Client: The target is RP549, an uncharacterized protein from Rickettsia prowazekii, or possibly one domain of it. Its sequence is: MKEKNILFFFSFLINYLDNLSKNFCFRDYISFELNLLAETGYKLDLTKCCVSHVTTDLTYVSPKSARALSYKVGKPYRDKLLILPKFLLAKDSEITLEEKKQALTLTNYFFNRYLFHNNRQVKAREEFIEYITNI

My starting nanobody is: EVQLVESGGGVVQPGGSLRLSCAASGFTDDVYALYWYRQAAGIERELIASISFDGSTSYADSVKGRFTISRDNSENTMYLQMNSLRAEDTGLYYCVKKFLVVDDDDDVEEYEHWGQGTLVTVSS

Where does it sit, numbering each chain sequentially rather than by an antibody scheme?

Consultant: On a patch of loops, strands and helix. Binder CDR3 rests against target V51, L69, V73, Y77 and L81, and its acidic residues pair with target K64, R67 and K80. CDR1 reaches target V51, H53 and V73, while CDR2 meets target K72 and V73. All structures and binding changes here are computed, not measured, and reflect how a model judges each interface.

Client: What does V102I do?

Consultant: It is predicted to strengthen binding, and becomes the reference, the design to build on and compare against. Like valine, isoleucine at this CDR3 position lies against target Y77 and K80, and its extra carbon may fill the space better. Nearby, binder D106 trades packing against target K80 for a backbone hydrogen bond to it.

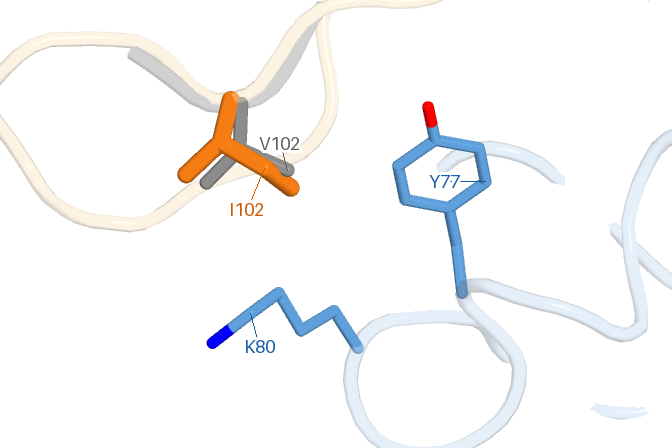
V102I beside target Y77 and K80, with the old side chain gray, the new one orange and target residues blue. Each close-up shows one of several predicted models, with close polar atoms joined by dashes; the text goes by what most predictions agree on, which may be fewer bonds.

Client: And F99Y+I102Y+D106Q?

Consultant: Computed binding is about unchanged, so the reference stays. All lie in CDR3. Binder position 99 grazes target V51 with either ring. Binder Y102 keeps target Y77 but leaves K80, and binder Q106 keeps the backbone hydrogen bond to that lysine without the salt bridge. New contacts with target S52 and H53 may offset the losses.

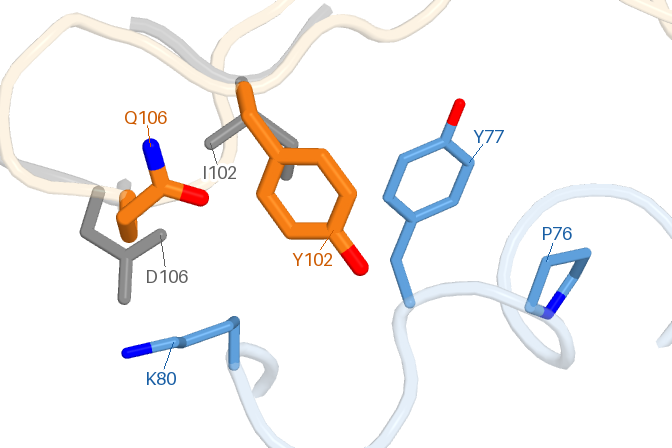
I102Y and D106Q with target P76, Y77 and K80.

Client: How about V31A+F99Y+D107E?

Consultant: This mutant ranks slightly higher and is carried forward. In CDR1, the smaller A31 still touches target V73, while binder Y99 stays at the fringe of target V51. Binder D107 has no stable partner, but the longer glutamate reaches target R113 for a salt bridge. That could explain the small gain, though no swap is isolated.

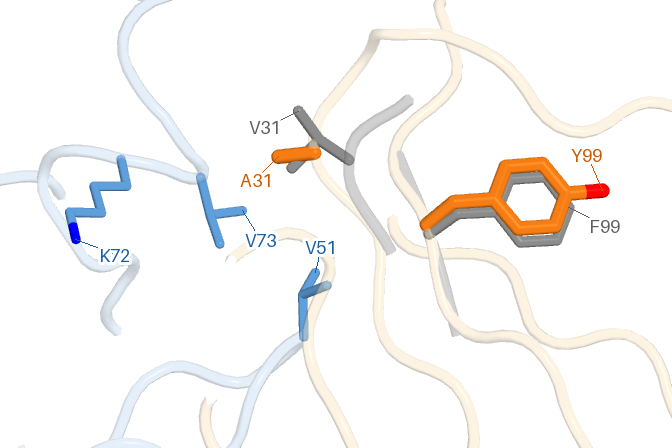
V31A and F99Y with target V51, K72 and V73.

Client: What happens with Y35W+K98L+E110M?

Consultant: Computed binding goes down. In CDR1, tryptophan still lies against target H53 but loses tyrosine's hydrogen bond to the target V51 backbone. In CDR3, leucine cannot replace lysine's hydrogen bond to target H53. Methionine packs against target C50, V51 and R67, giving up glutamate's hydrogen bonds to target S62 and S65 and its salt bridge with R67. Greasy contact seems a poor substitute for these polar pairings.

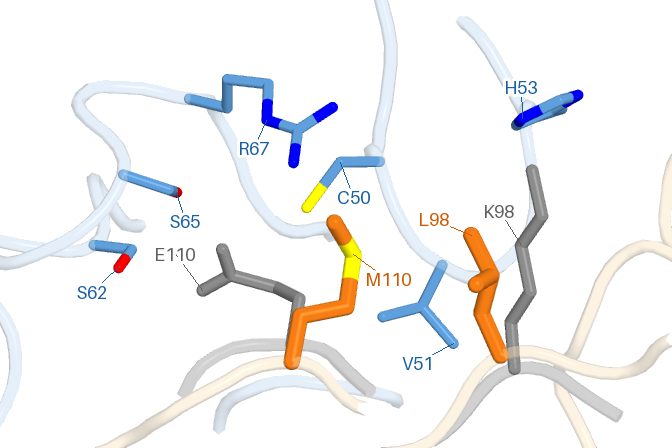
E110M and K98L with target C50, V51, H53, S62, S65 and R67.

Client: And A31V+I102V+E107G?

Consultant: It ranks far worse. Binder V31 meets target P76 instead of V73, binder V102 keeps the same partners with less bulk, and glycine removes the salt bridge to target R113. Binder F53 and E109 also lose packing against target K72 and K64, respectively. Both valines merely restore starting residues, so the size of the drop is hard to assign.

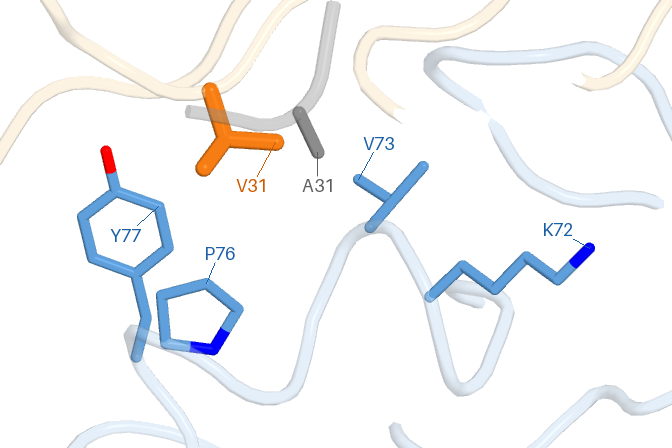
A31V with target K72, V73, P76 and Y77.

Client: What about D106G alone?

Consultant: It is predicted to weaken binding. The aspartate forms a salt bridge with target K80, whereas glycine only brushes that lysine. New contacts with target S52 and H53 apparently do not make up for the lost charge pair.

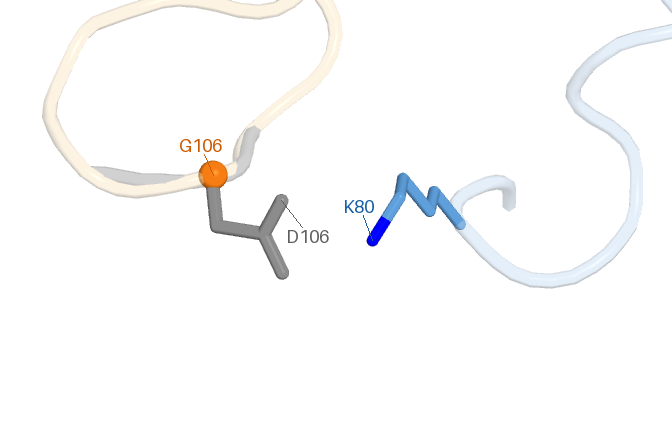
D106G with target K80.

Client: And A33G+S56I+D106G?

Consultant: Computed binding goes up, making this the reference. In CDR1, alanine's packing against target V51 and S52 gives way to a backbone-to-backbone hydrogen bond with V51, perhaps because glycine allows a closer approach. In CDR2, isoleucine reaches the hydrophobic target V54, where serine has no lasting contact. Binder Y35, L47 and S50 gain contacts with target H53, although binder E107 loses target R113.

Here binder G106 hydrogen-bonds to target K80 through its backbone. Since D106G alone ranks lower, the benefit probably comes from one or both other swaps, or from the combination.

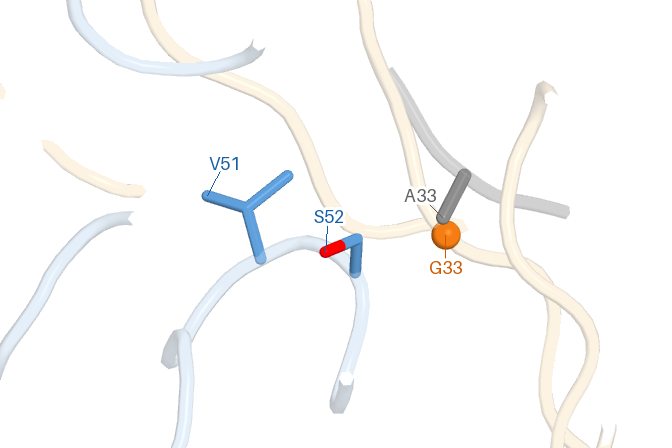
A33G with target V51 and S52.

Client: What does S58A do?

Consultant: It is predicted to be tolerated, ranking about level, and the reference keeps serine. Either residue at this CDR2 position only skims target H53, so the hydroxyl seems dispensable. Elsewhere, binder D30 gains a hydrogen bond to target Y77, and binder E110 loses its salt bridge with target R67.

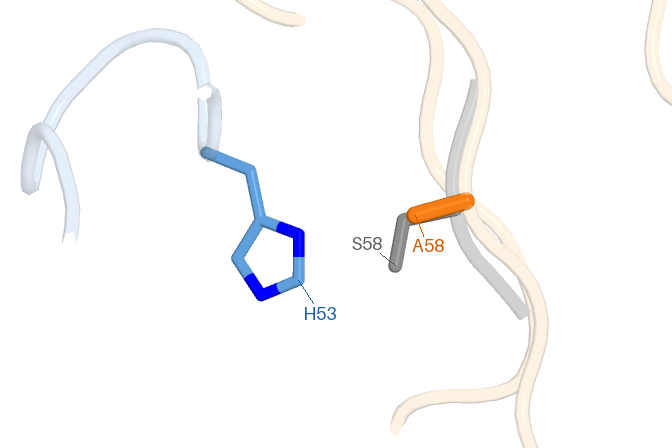
S58A with target H53.

Client: How does L34M+S58G+V101S fare?

Consultant: It ranks far lower. Binder position 34, in CDR1, stays off the target, G58 loses a faint touch on target H53, and binder S101, in CDR3, just grazes target Y77. These contacts explain little. The effect may be indirect, through loop shape, since binder S50 lets go of target H53 and binder A31 leaves target V73.

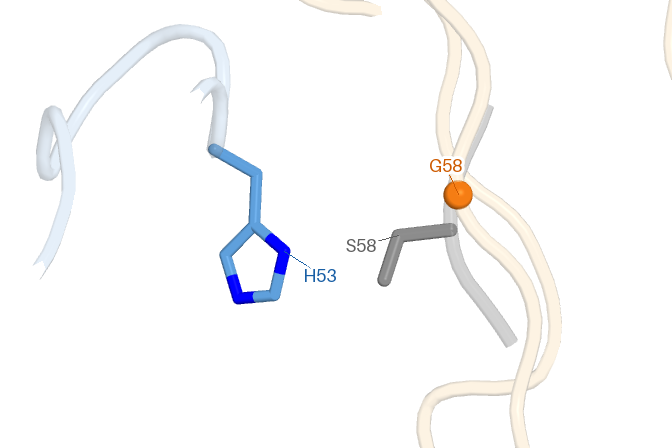
S58G with target H53.

Client: And L34M+Y99E+Y111V?

Consultant: That mutant is predicted to be very damaging. Binder M34 and E99 make only glancing contact with target H53 and V51, respectively, and CDR3 position 111 has no stable partner before or after. However, binder Y35 loses its hydrogen bonds to the backbone of target V51 and H53. The replaced tyrosines may help support the binding loops.

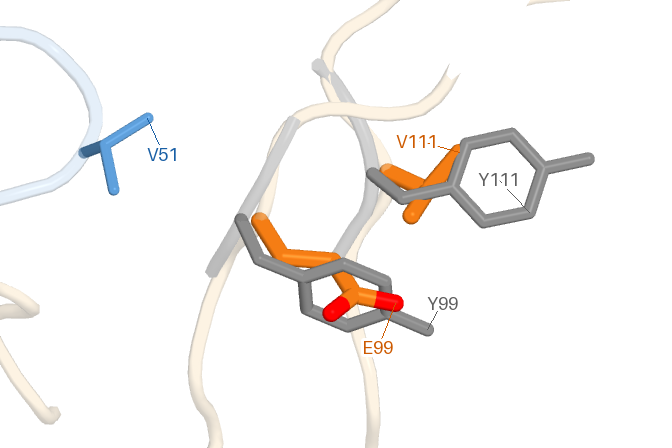
Y99E and Y111V with target V51.

Client: What about L34M+S58G+G106D?

Consultant: It ranks worse. Aspartate restores the salt bridge to target K80 in place of glycine's backbone hydrogen bond, and binder E107 regains target R113. Neither binder M34 nor G58 holds the target, and binder S50 loses its hydrogen bond to target H53. The recovered charge pairs seem unable to compensate.

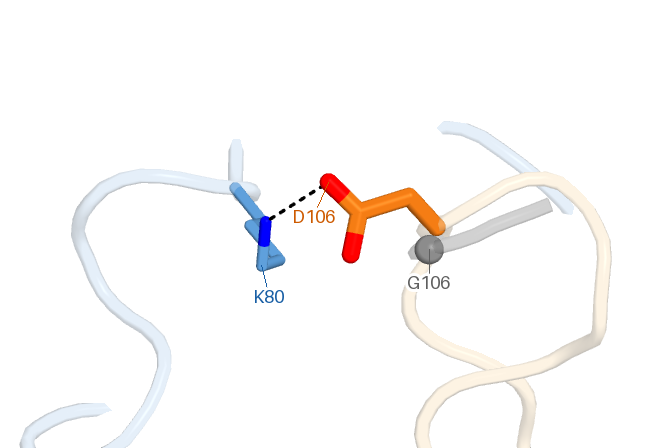
G106D with target K80.

Client: And L34M+G106D+Y111E?

Consultant: Computed binding falls. The same salt bridges return, while binder M34 and E111 have no steady target partner. Binder Y35 loses its hydrogen bond to the target H53 backbone, and framework L47 also leaves that histidine. A looser hold there is again a plausible cause.

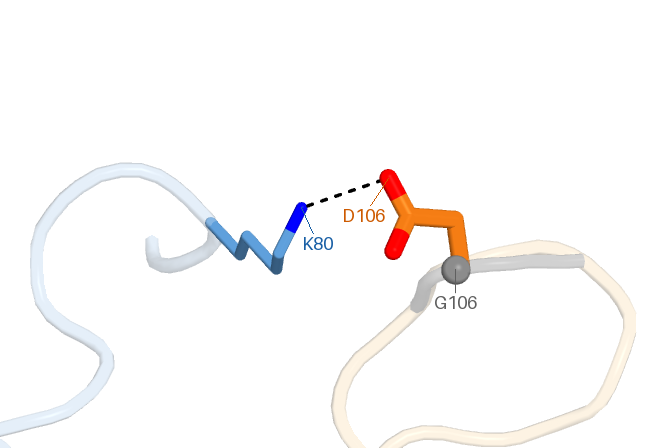
G106D beside target K80.

Client: What happens with D29P+S58G+Y99D?

Consultant: It is predicted to weaken binding greatly. In the reference, binder D29 in CDR1 has no regular partner, and binder S58 and Y99 only brush the target. The mutant cannot be placed reliably, so contacts offer no explanation. Proline, glycine and the loss of a ring might all disturb loop shape.

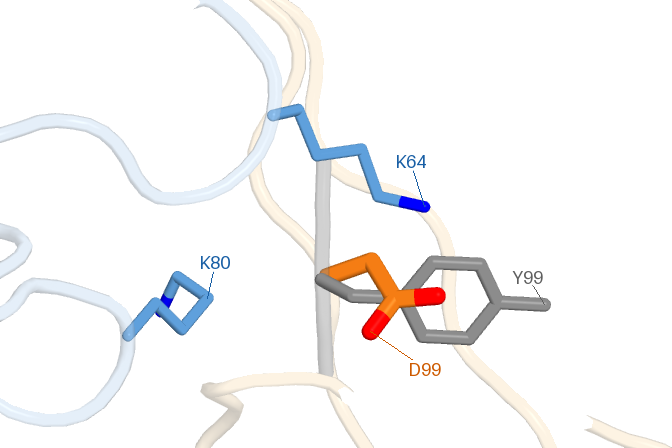
Y99D with target K64 and K80, the old binder laid onto the new pose.

Client: And D54Y+L100V+V108Y?

Consultant: It ranks far lower, and its placement is too uncertain to read new contacts. In the reference, D54 in CDR2 pairs with target K72. In CDR3, L100 nestles among target V51, L69, V73 and Y77, and binder V108 fits against target Y77, K80 and L81. Removing the charge, shortening the leucine or crowding the valine's site could each contribute.

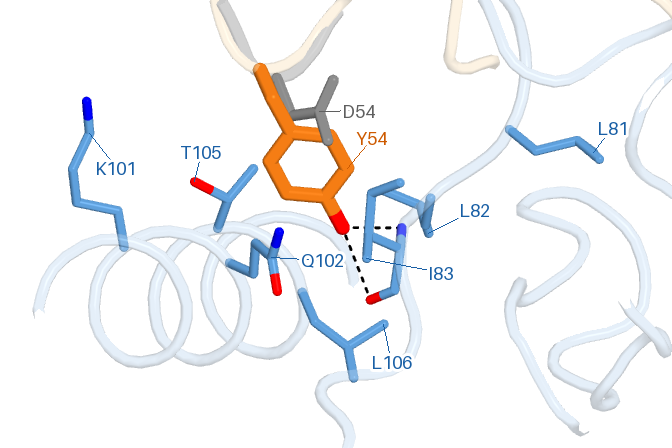
D54Y with target L81, L82, I83, K101, Q102, T105 and L106, the old binder laid onto the new pose.

Client: Which design comes out best?

Consultant: The one carrying V31A+A33G+S56I+F99Y+V102I+D106G+D107E. It ranks far better than the start, with a confidently predicted interface: EVQLVESGGGVVQPGGSLRLSCAASGFTDDAYGLYWYRQAAGIERELIASISFDGITSYADSVKGRFTISRDNSENTMYLQMNSLRAEDTGLYYCVKKYLVIDDDGEVEEYEHWGQGTLVTVSS

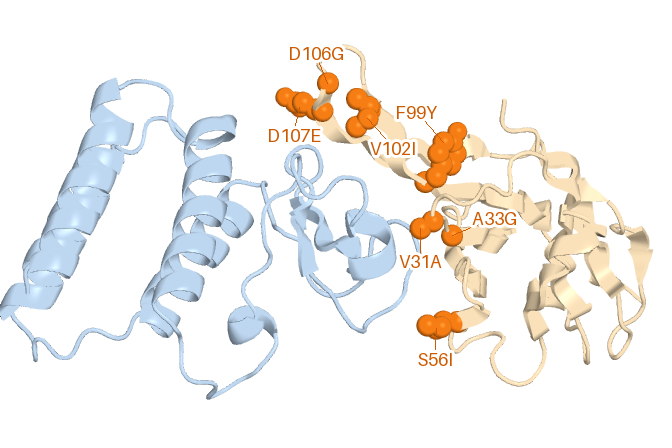
The final complex, target pale blue and binder pale orange, with side chains that differ from the start as orange spheres.

Client: So what does this target want from a binder?

Consultant: The predictions favor aliphatic side chains at binder L100, I102 and V108 around target Y77, with acids at binder D54, D103, E109 and E110 facing target K72, K64 and R67. They also favor a close fit along target V51 to V54: a tiny residue at binder position 33, hydrogen bonding from Y35 and S50, and a hydrophobic I56. Glycine at binder position 106 is favored only in the company of G33 and I56.

They disfavor trading polar pairings for greasy contact, or loosening the hold on target H53. Mutants with binder M34, G58, an acid at 99, a replaced Y111, or resized residues at 100 and 108 all rank lower, though those swaps appear only in combinations.